# Nanobody substitutions against a YlxR domain-containing protein

The target was a YlxR domain-containing protein from Entomoplasmatales.

Target sequence, possibly a single domain: MENKHVVLRKDVSSNKMFPKLELIRIVKDKEGHIFIDQTRKANGRGVYIRPTLEALEKVKKTRALDRGLKTKVDEGIFDLLLEEIKNNWD

Starting nanobody, numbered sequentially along the chain: QVQLVESGGGSVQAGGSLRLSCAASGNVSSIYVMGWFRQGPGKEREGVASINTRVDYTYYTDSVKGRFTISQDNAKNTIYLQMNSLKPEDTAMYFCAGLTEAALYNLKPGDYDYWGRGTQVTVSS

Predicted complex (target, then binder):
């Protein structure tokens, strides 16, 4: 449930709702390029994930990114997510 | 704020090899992906290869797979393009480019933020 002053999005690793600013957004644009959207404003299909190693491991196992982005996701994305978590989310 | 300088271009007979280098300086920590692009006579600039320098992920356009290899030396902030089995259709001005978007790869020239001046590659039959 969203609230009046905080925008919530579903974390695809747990299917629970979190403040949008606490989540990493991954986008597939109309050409099919997949990237971490640090602006949260990029056009395209987006999914959100908690910036934790636990969430990352879970989506690797469940393939939640593939389902959320409606495409087969290159395994290299998980290396990129790990780097994002370590460098920008401590 | 990022400067890119290409080198290694030249003329070579078909079947020969060349190695391009691109040295990056300035705010290099802002770059996720570096790429090689080329523009032949009367053609639009096209992507050749890209490398995500943080996770060492490489990607190639189909026409160069198996012949070209992109690589990096992180200590020197430099990427390379080893071009083997060169063909006359590889003749082009080759450009180095840098992308600040956090992507695994990208071969779209319009998405790139920084550009070098280019180095000419000419392959004669």
């Amino acid at each position: 449930m969203e609230n009046k002053h905080v925008v919530l999005r579903k974390d695809v690793s747990s299917n629970k709702m979190f403040p949008k600013l606490e989540l990493i957004r991954i986008v597939k644009d109309k050409e099919g390029h997949i990237f971490i959207d640090q602006t949260r404003k990029a056009n395209g299909r987006g999914v959100y994930i908690r910036p934790t190693l636990e969430a990352l491991e879970k989506v690797k196992k469940t393939r939640a990114l593939d389902r959320g982005l409606k495409t087969k996701v290159d395994e290299g994305i998980f290396d990129l997510l790990l780097e994002e978590i370590k460098n920008n989310w401590d | 704020q990022v400067q890119l300088v290409e080198s290694g271009g030249g003329s070579v007979q078909a079947g020969g090899s060349l190695r391009l280098s691109c040295a990056a300086s300035g705010n290099v920590s802002s770059i996720y992906v570096m790429g090689w692009f080329r523009q032949g006579p009367g053609k639009e600039r096209e992507g050749v290869a890209s490398i995500n320098t943080r996770v060492d992920y490489t990607y190639y356009t189909d026409s160069v797979k198996g012949r070209f290899t992109i690589s990096q030396d992180n200590a020197k902030n430099t990427i390379y393009l080893q071009m083997n089995s060169l063909k006359p259709e590889d003749t082009a001005m080759y450009f180095c480019a840098g992308l600040t978007e956090a992507a695994l790869y990208n071969l779209k020239p319009g998405d790139y933020d920084y550009w070098g001046r280019g180095t000419q590659v000419t392959v004669s039959s």

All complexes were modelled, so structures and binding outcomes alike are predictions rather than measurements.

## CDR2 and the target's Asp74 and Asp79

The first mutant carried Y57I in CDR2, where the binder's Tyr57 lay against target Asp74 and hydrogen-bonded to it. Swapped into the starting sequence, the substitution impaired predicted binding, so that sequence remained the working design. The mutant had no reliable pose. A branched aliphatic side chain was probably a poor substitute for the flat aromatic ring.

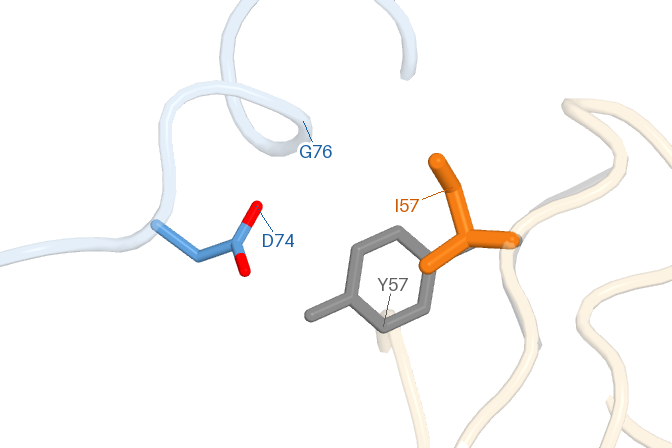
Y57I beside target Asp74 and Gly76, with the old side chain in gray, the new one in orange and target residues in blue. These views use one predicted model apiece and draw its polar contacts as dashes; the discussion ignores those that don't recur across predictions.

V55A shortened a CDR2 valine that rested on target Asp79. Predicted binding was sharply down against the working design. The complex could not be modelled with confidence, which suggested that the valine's two methyl groups provided important packing against the target helix.

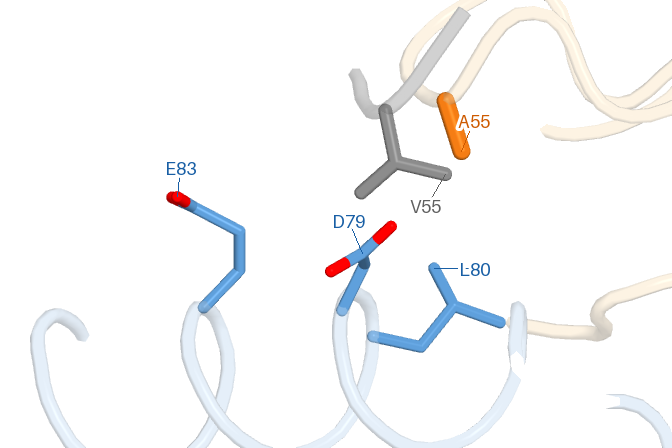
V55A with target Asp79, Leu80 and Glu83.

## CDR3 and CDR1 along the target's strand and helix

N106P replaced a CDR3 asparagine that only grazed target His33. When the binder carried it, computed affinity fell steeply. No dependable pose emerged. So faint a contact did not explain the loss, but proline restricts the backbone and lacks an amide hydrogen, so it may have distorted the loop.

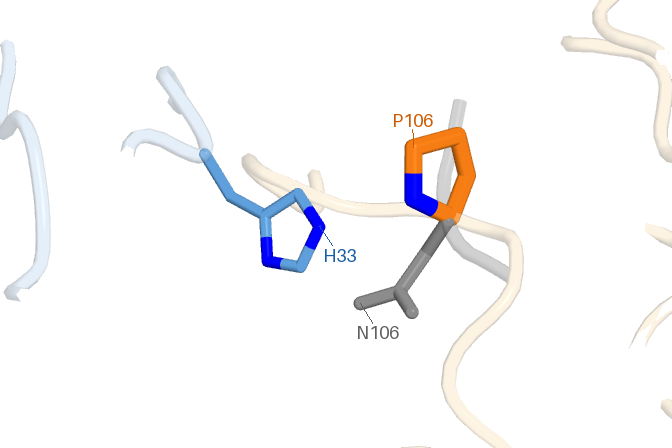
N106P laid onto the earlier design's pose, near target His33.

Y32R changed the CDR1 tyrosine that hydrogen-bonded to target Gln38 and leaned on target Leu80. Once it was introduced, modelled binding weakened greatly. The binder's placement became uncertain. Although the nearby target helix was acidic, a flexible, positive side chain apparently could not stand in for the ring and its hydroxyl.

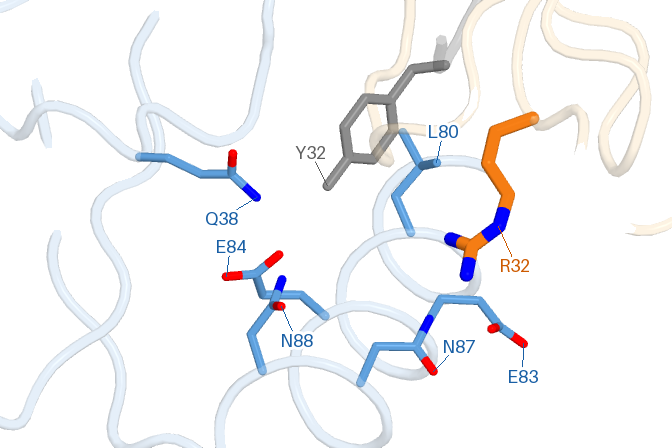
Y32R with target Gln38, Leu80, Glu83 and Glu84.

Y32V put a small hydrophobic residue in place of the same tyrosine, beside target Gln38 and Leu80. With it in place, predicted binding was far weaker than for the working design. Again no trustworthy pose was found. Valine has neither tyrosine's reach nor its hydroxyl, so hydrophobicity alone seemed insufficient here.

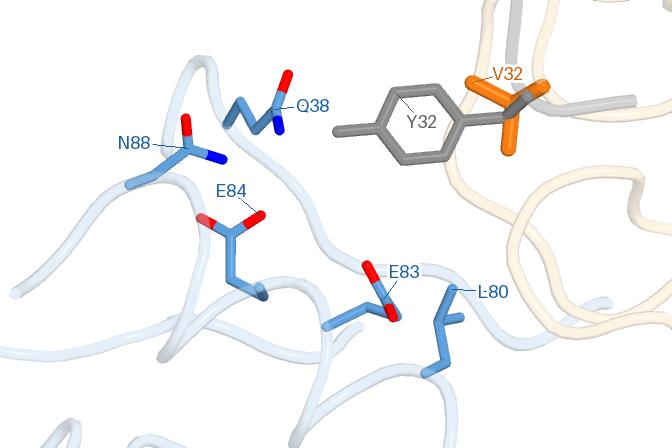
Y32V with target Gln38 and Leu80 among its surroundings.

L104Y altered the CDR3 leucine that nestled against target Asp74, Gly76 and Ile77, at the start of the helix. Made in the working design, it severely impaired computed binding. The new contacts could not be assigned, but a long, rigid ring with a polar tip probably did not fit the leucine's space.

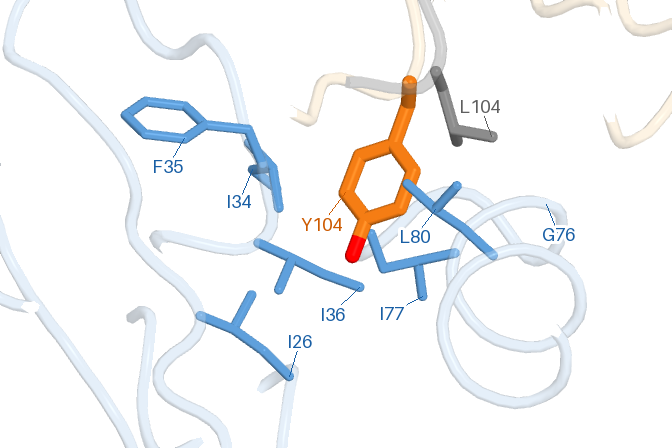
L104Y laid onto the earlier design's pose, among target Ile34, Gly76, Ile77 and Leu80.

A102Q lengthened a CDR3 alanine whose backbone hydrogen-bonded to the backbone of target Ile36. Expected binding was far down relative to the working design. The mutant lacked a convincing pose. A backbone bond needs no particular side chain, but it does need a close approach, which glutamine may have obstructed.

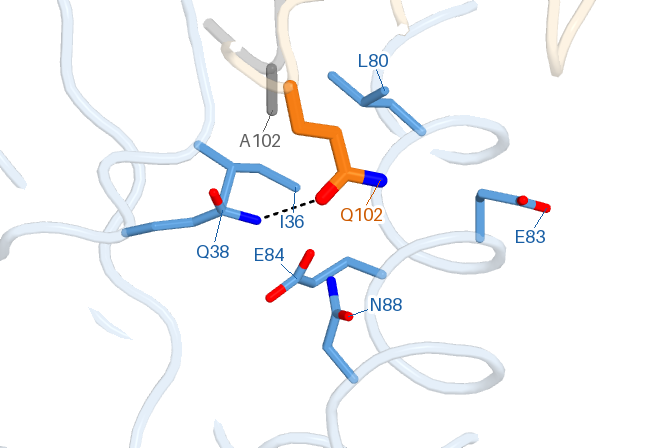
A102Q near target Ile36, Gln38 and Leu80.

L104W placed the largest aromatic side chain where the binder's leucine met target Asp74, Gly76 and Ile77. With the binder carrying it, predicted affinity dropped heavily. No bound arrangement was reliable. The indole was plausibly too bulky to sit so close to the helix backbone.

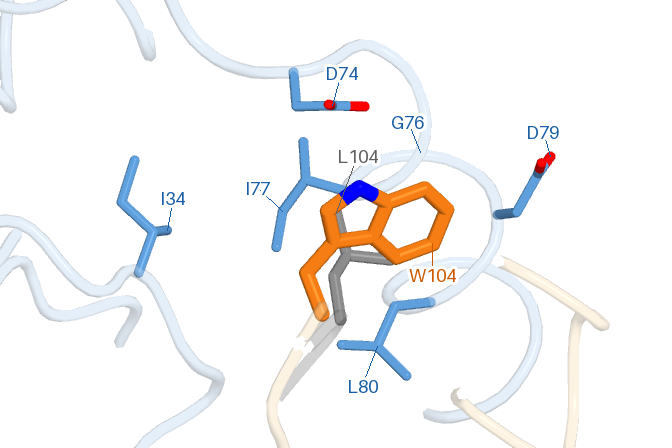
L104W laid onto the earlier design's pose, with target Asp74, Gly76, Ile77 and Leu80.

L104M exchanged that leucine, on the same target patch, for an unbranched residue of similar size. On its introduction, modelled binding weakened drastically. This mutant also had no clear pose. Bulk alone could not account for that, so leucine's particular branched shape seemed to matter.

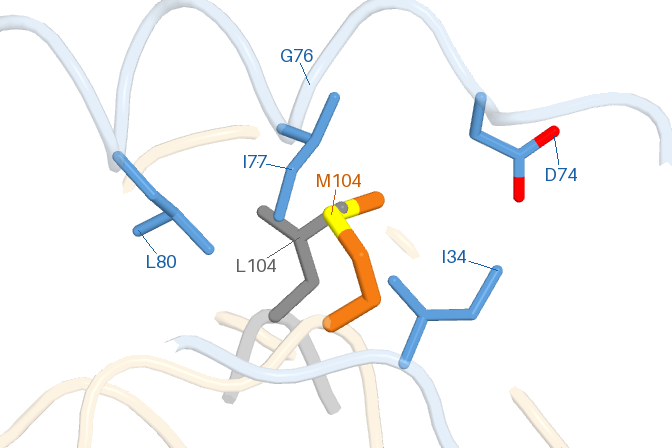
L104M with target Ile34, Asp74, Gly76 and Ile77.

A102Y put an aromatic ring on the CDR3 residue that paired with the backbone of target Ile36. With it in place, computed binding was much weaker than for the working design, which was still the starting sequence. The pose was unresolved. As with glutamine, a larger side chain may have held the two backbones apart.

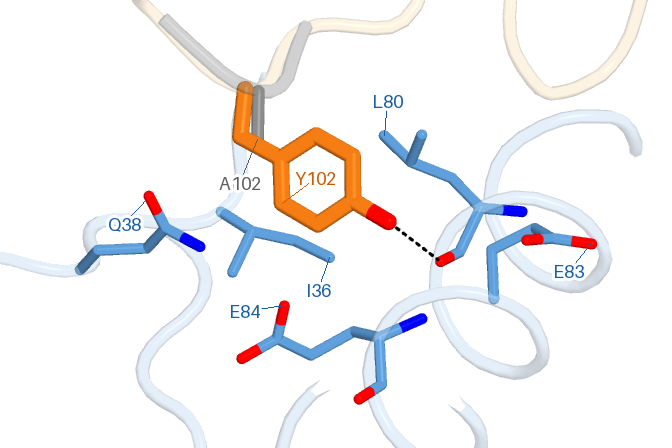
A102Y near target Ile36, Gln38 and Leu80.

A103F enlarged the next CDR3 alanine, which only brushed target Ile34, Phe35 and Leu80. Swapped into the working design, it boosted predicted binding and was carried forward. Phe103 packed against target His33 and Phe35, and binder Leu104 gained a backbone hydrogen bond with target Ile34. Binder Glu101 lost its packing on target Phe35, while binder Asp111 came near the like-charged target Asp29. The ring probably covered strand surface that alanine could scarcely reach, and together with the added backbone pairing this seemed to outweigh those costs.

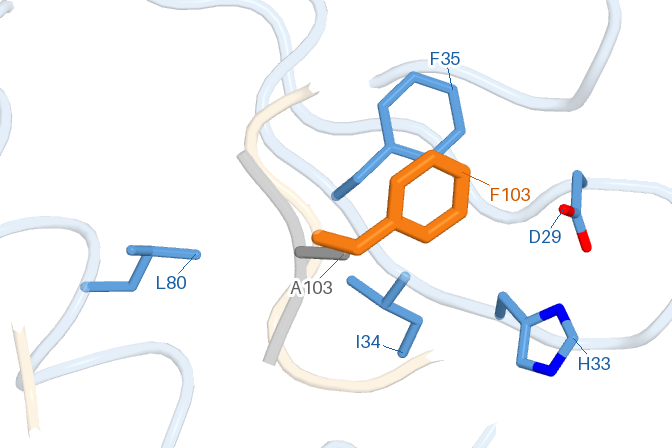
A103F with target Asp29, His33, Ile34 and Phe35.

N106S shortened the CDR3 asparagine, which by now sat against target His33. Predicted binding was down compared with the working design, and Asn106 was kept. Serine made only glancing contact with the histidine, suggesting that asparagine's extra reach, or its support of the loop, was useful.

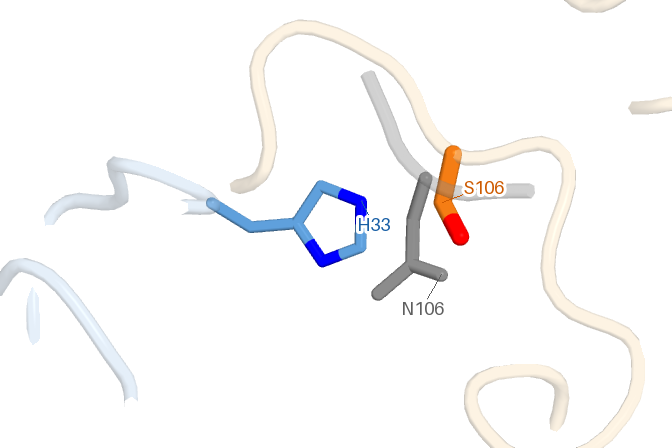
N106S beside target His33.

## CDR2 and CDR3 around the target's Gly76

Y57G removed the CDR2 side chain that hydrogen-bonded to target Asp74 and now covered both it and target Gly76. When the binder carried this substitution, expected affinity fell sharply. No credible pose remained. Glycine offered nothing to replace the ring's packing and may also have loosened the loop.

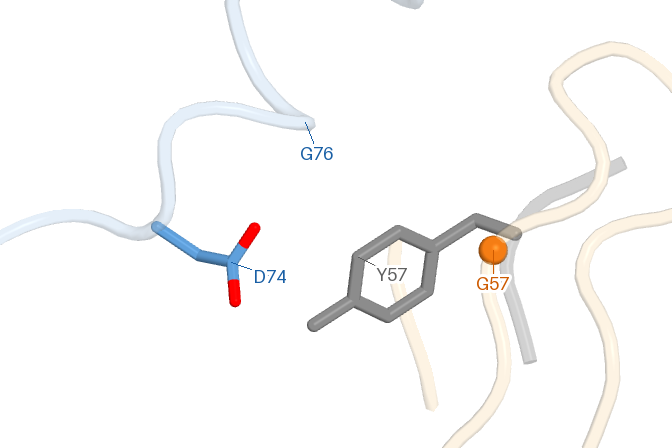
Y57G with target Asp74 and Gly76.

L104F replaced the CDR3 leucine that touched target Asp74, Gly76 and Ile77 and shared a backbone hydrogen bond with target Ile34. Once it was introduced, predicted binding weakened greatly. The mutant could not be placed reliably. Even a ring with no polar group was not tolerated, which supported the idea of a site matched to leucine's shape.

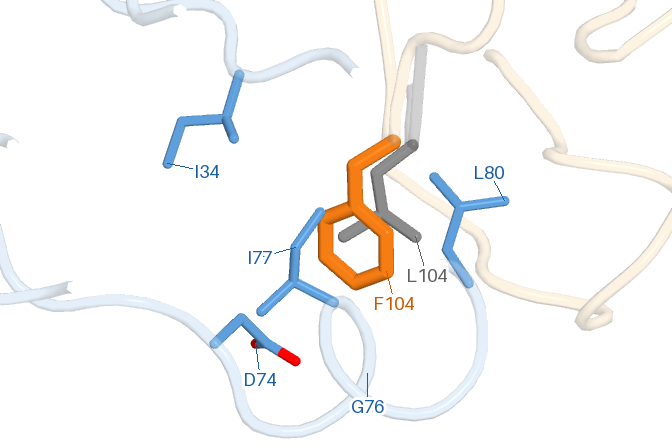
L104F among target Ile34, Asp74, Gly76 and Ile77.

Y57W exchanged the CDR2 tyrosine, which lay over target Asp74 and Gly76 and hydrogen-bonded to the aspartate, for tryptophan. With it in place, modelled binding was stronger than for the working design, and the substitution was kept alongside A103F. Trp57 rested on the same two residues without the hydrogen bond. That bond therefore looked dispensable, and a broad, flat face probably mattered more, since glycine leaves the helix backbone exposed for a ring to lie on.

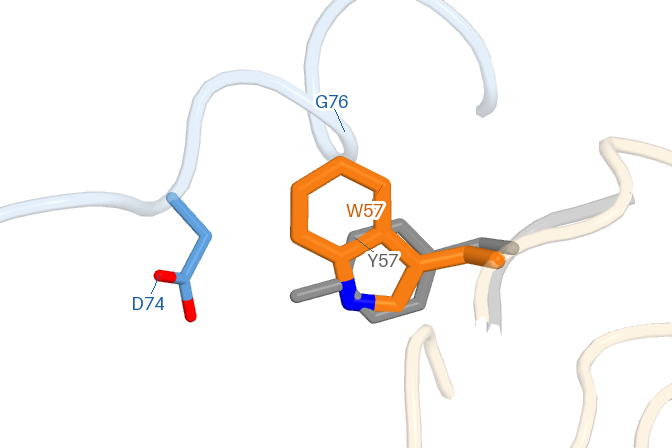
Y57W with target Asp74 and Gly76.

## CDR3 beside the target's Phe35

E101R reversed the charge of a CDR3 glutamate that now only skimmed target Phe35. Added to the working design, it improved computed binding and was retained. Arg101 made no lasting contact with the target, so direct contacts did not explain the gain. One possibility was longer-range electrostatics, because this face of the target is rich in aspartate and glutamate.

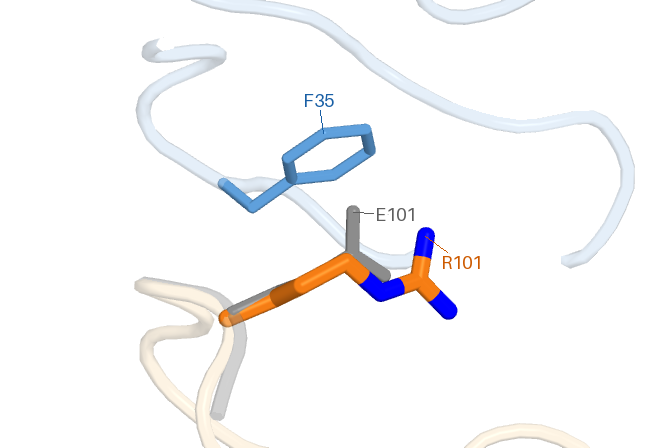
E101R near target Phe35.

## CDR2 along the target helix

V55G stripped the side chain from the CDR2 valine, which by then contacted target Asp79 and Leu80. Predicted binding was far below that of the working design. Gly55 had no stable contact, and although binder Leu104 picked up packing on target Asp74 and Leu80, this did not compensate. As with alanine, the likely cause was too little side chain to reach the helix.

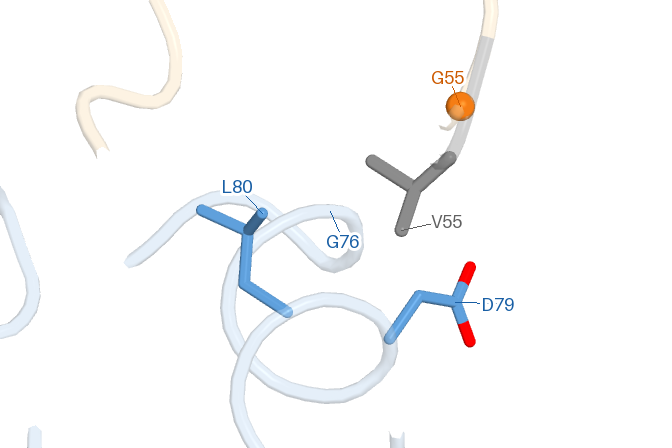
V55G with target Gly76, Asp79 and Leu80.

W57S put a small polar residue in place of the CDR2 tryptophan covering target Asp74 and Gly76. With the binder carrying it, expected affinity fell, so Trp57 stayed. Ser57 did not engage the target consistently, though binder Leu104 gained packing on target Asp74. A hydroxyl without a ring was apparently not enough.

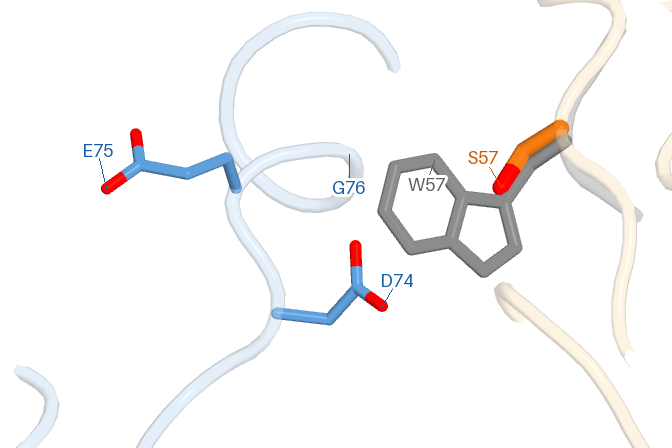
W57S with target Asp74, Glu75 and Gly76.

## The interface as a whole

The best design combined A103F, Y57W and E101R. It was predicted to bind far better than the starting nanobody, and its interface was modelled with confidence.

Final sequence: QVQLVESGGGSVQAGGSLRLSCAASGNVSSIYVMGWFRQGPGKEREGVASINTRVDWTYYTDSVKGRFTISQDNAKNTIYLQMNSLKPEDTAMYFCAGLTRAFLYNLKPGDYDYWGRGTQVTVSS

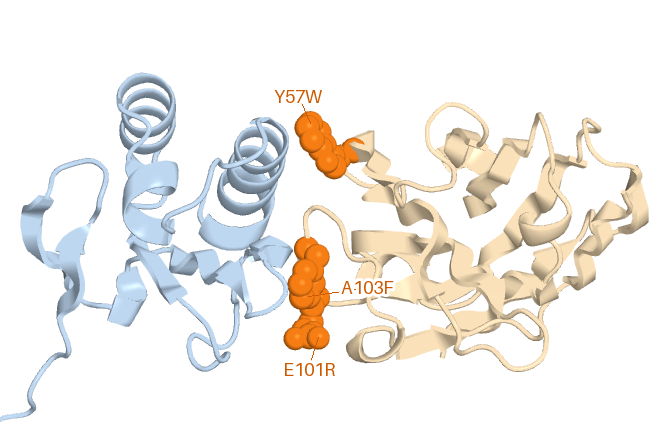
The final complex, with the target in pale blue, the binder in pale orange and the side chains changed by Y57W, E101R and A103F as orange spheres.

The predictions favored a binder that held both the target's His33–Ile36 strand and its neighboring helix. Along the strand, CDR3 made backbone hydrogen bonds from binder positions 102 and 104 to target Ile36 and Ile34. This stretch did best with a small alanine at 102, a phenylalanine at 103 over target His33 and Phe35, and leucine at 104 against target Gly76. On the helix side, the predictions favored a broad aromatic at binder position 57, valine over smaller residues at 55, and tyrosine at 32 to reach both target Leu80 and Gln38.

Arginine was preferred to glutamate at binder position 101, possibly because the site is acidic. Binder Arg54 and Lys108 formed salt bridges with target Glu83 and Glu31, respectively, and binder Tyr105 lay against target His33, though none of the three was varied. On these predictions, the binder changes to avoid were enlarging Ala102, replacing Leu104 or Tyr32, shrinking Val55, removing the ring at 57, and putting proline or serine at 106.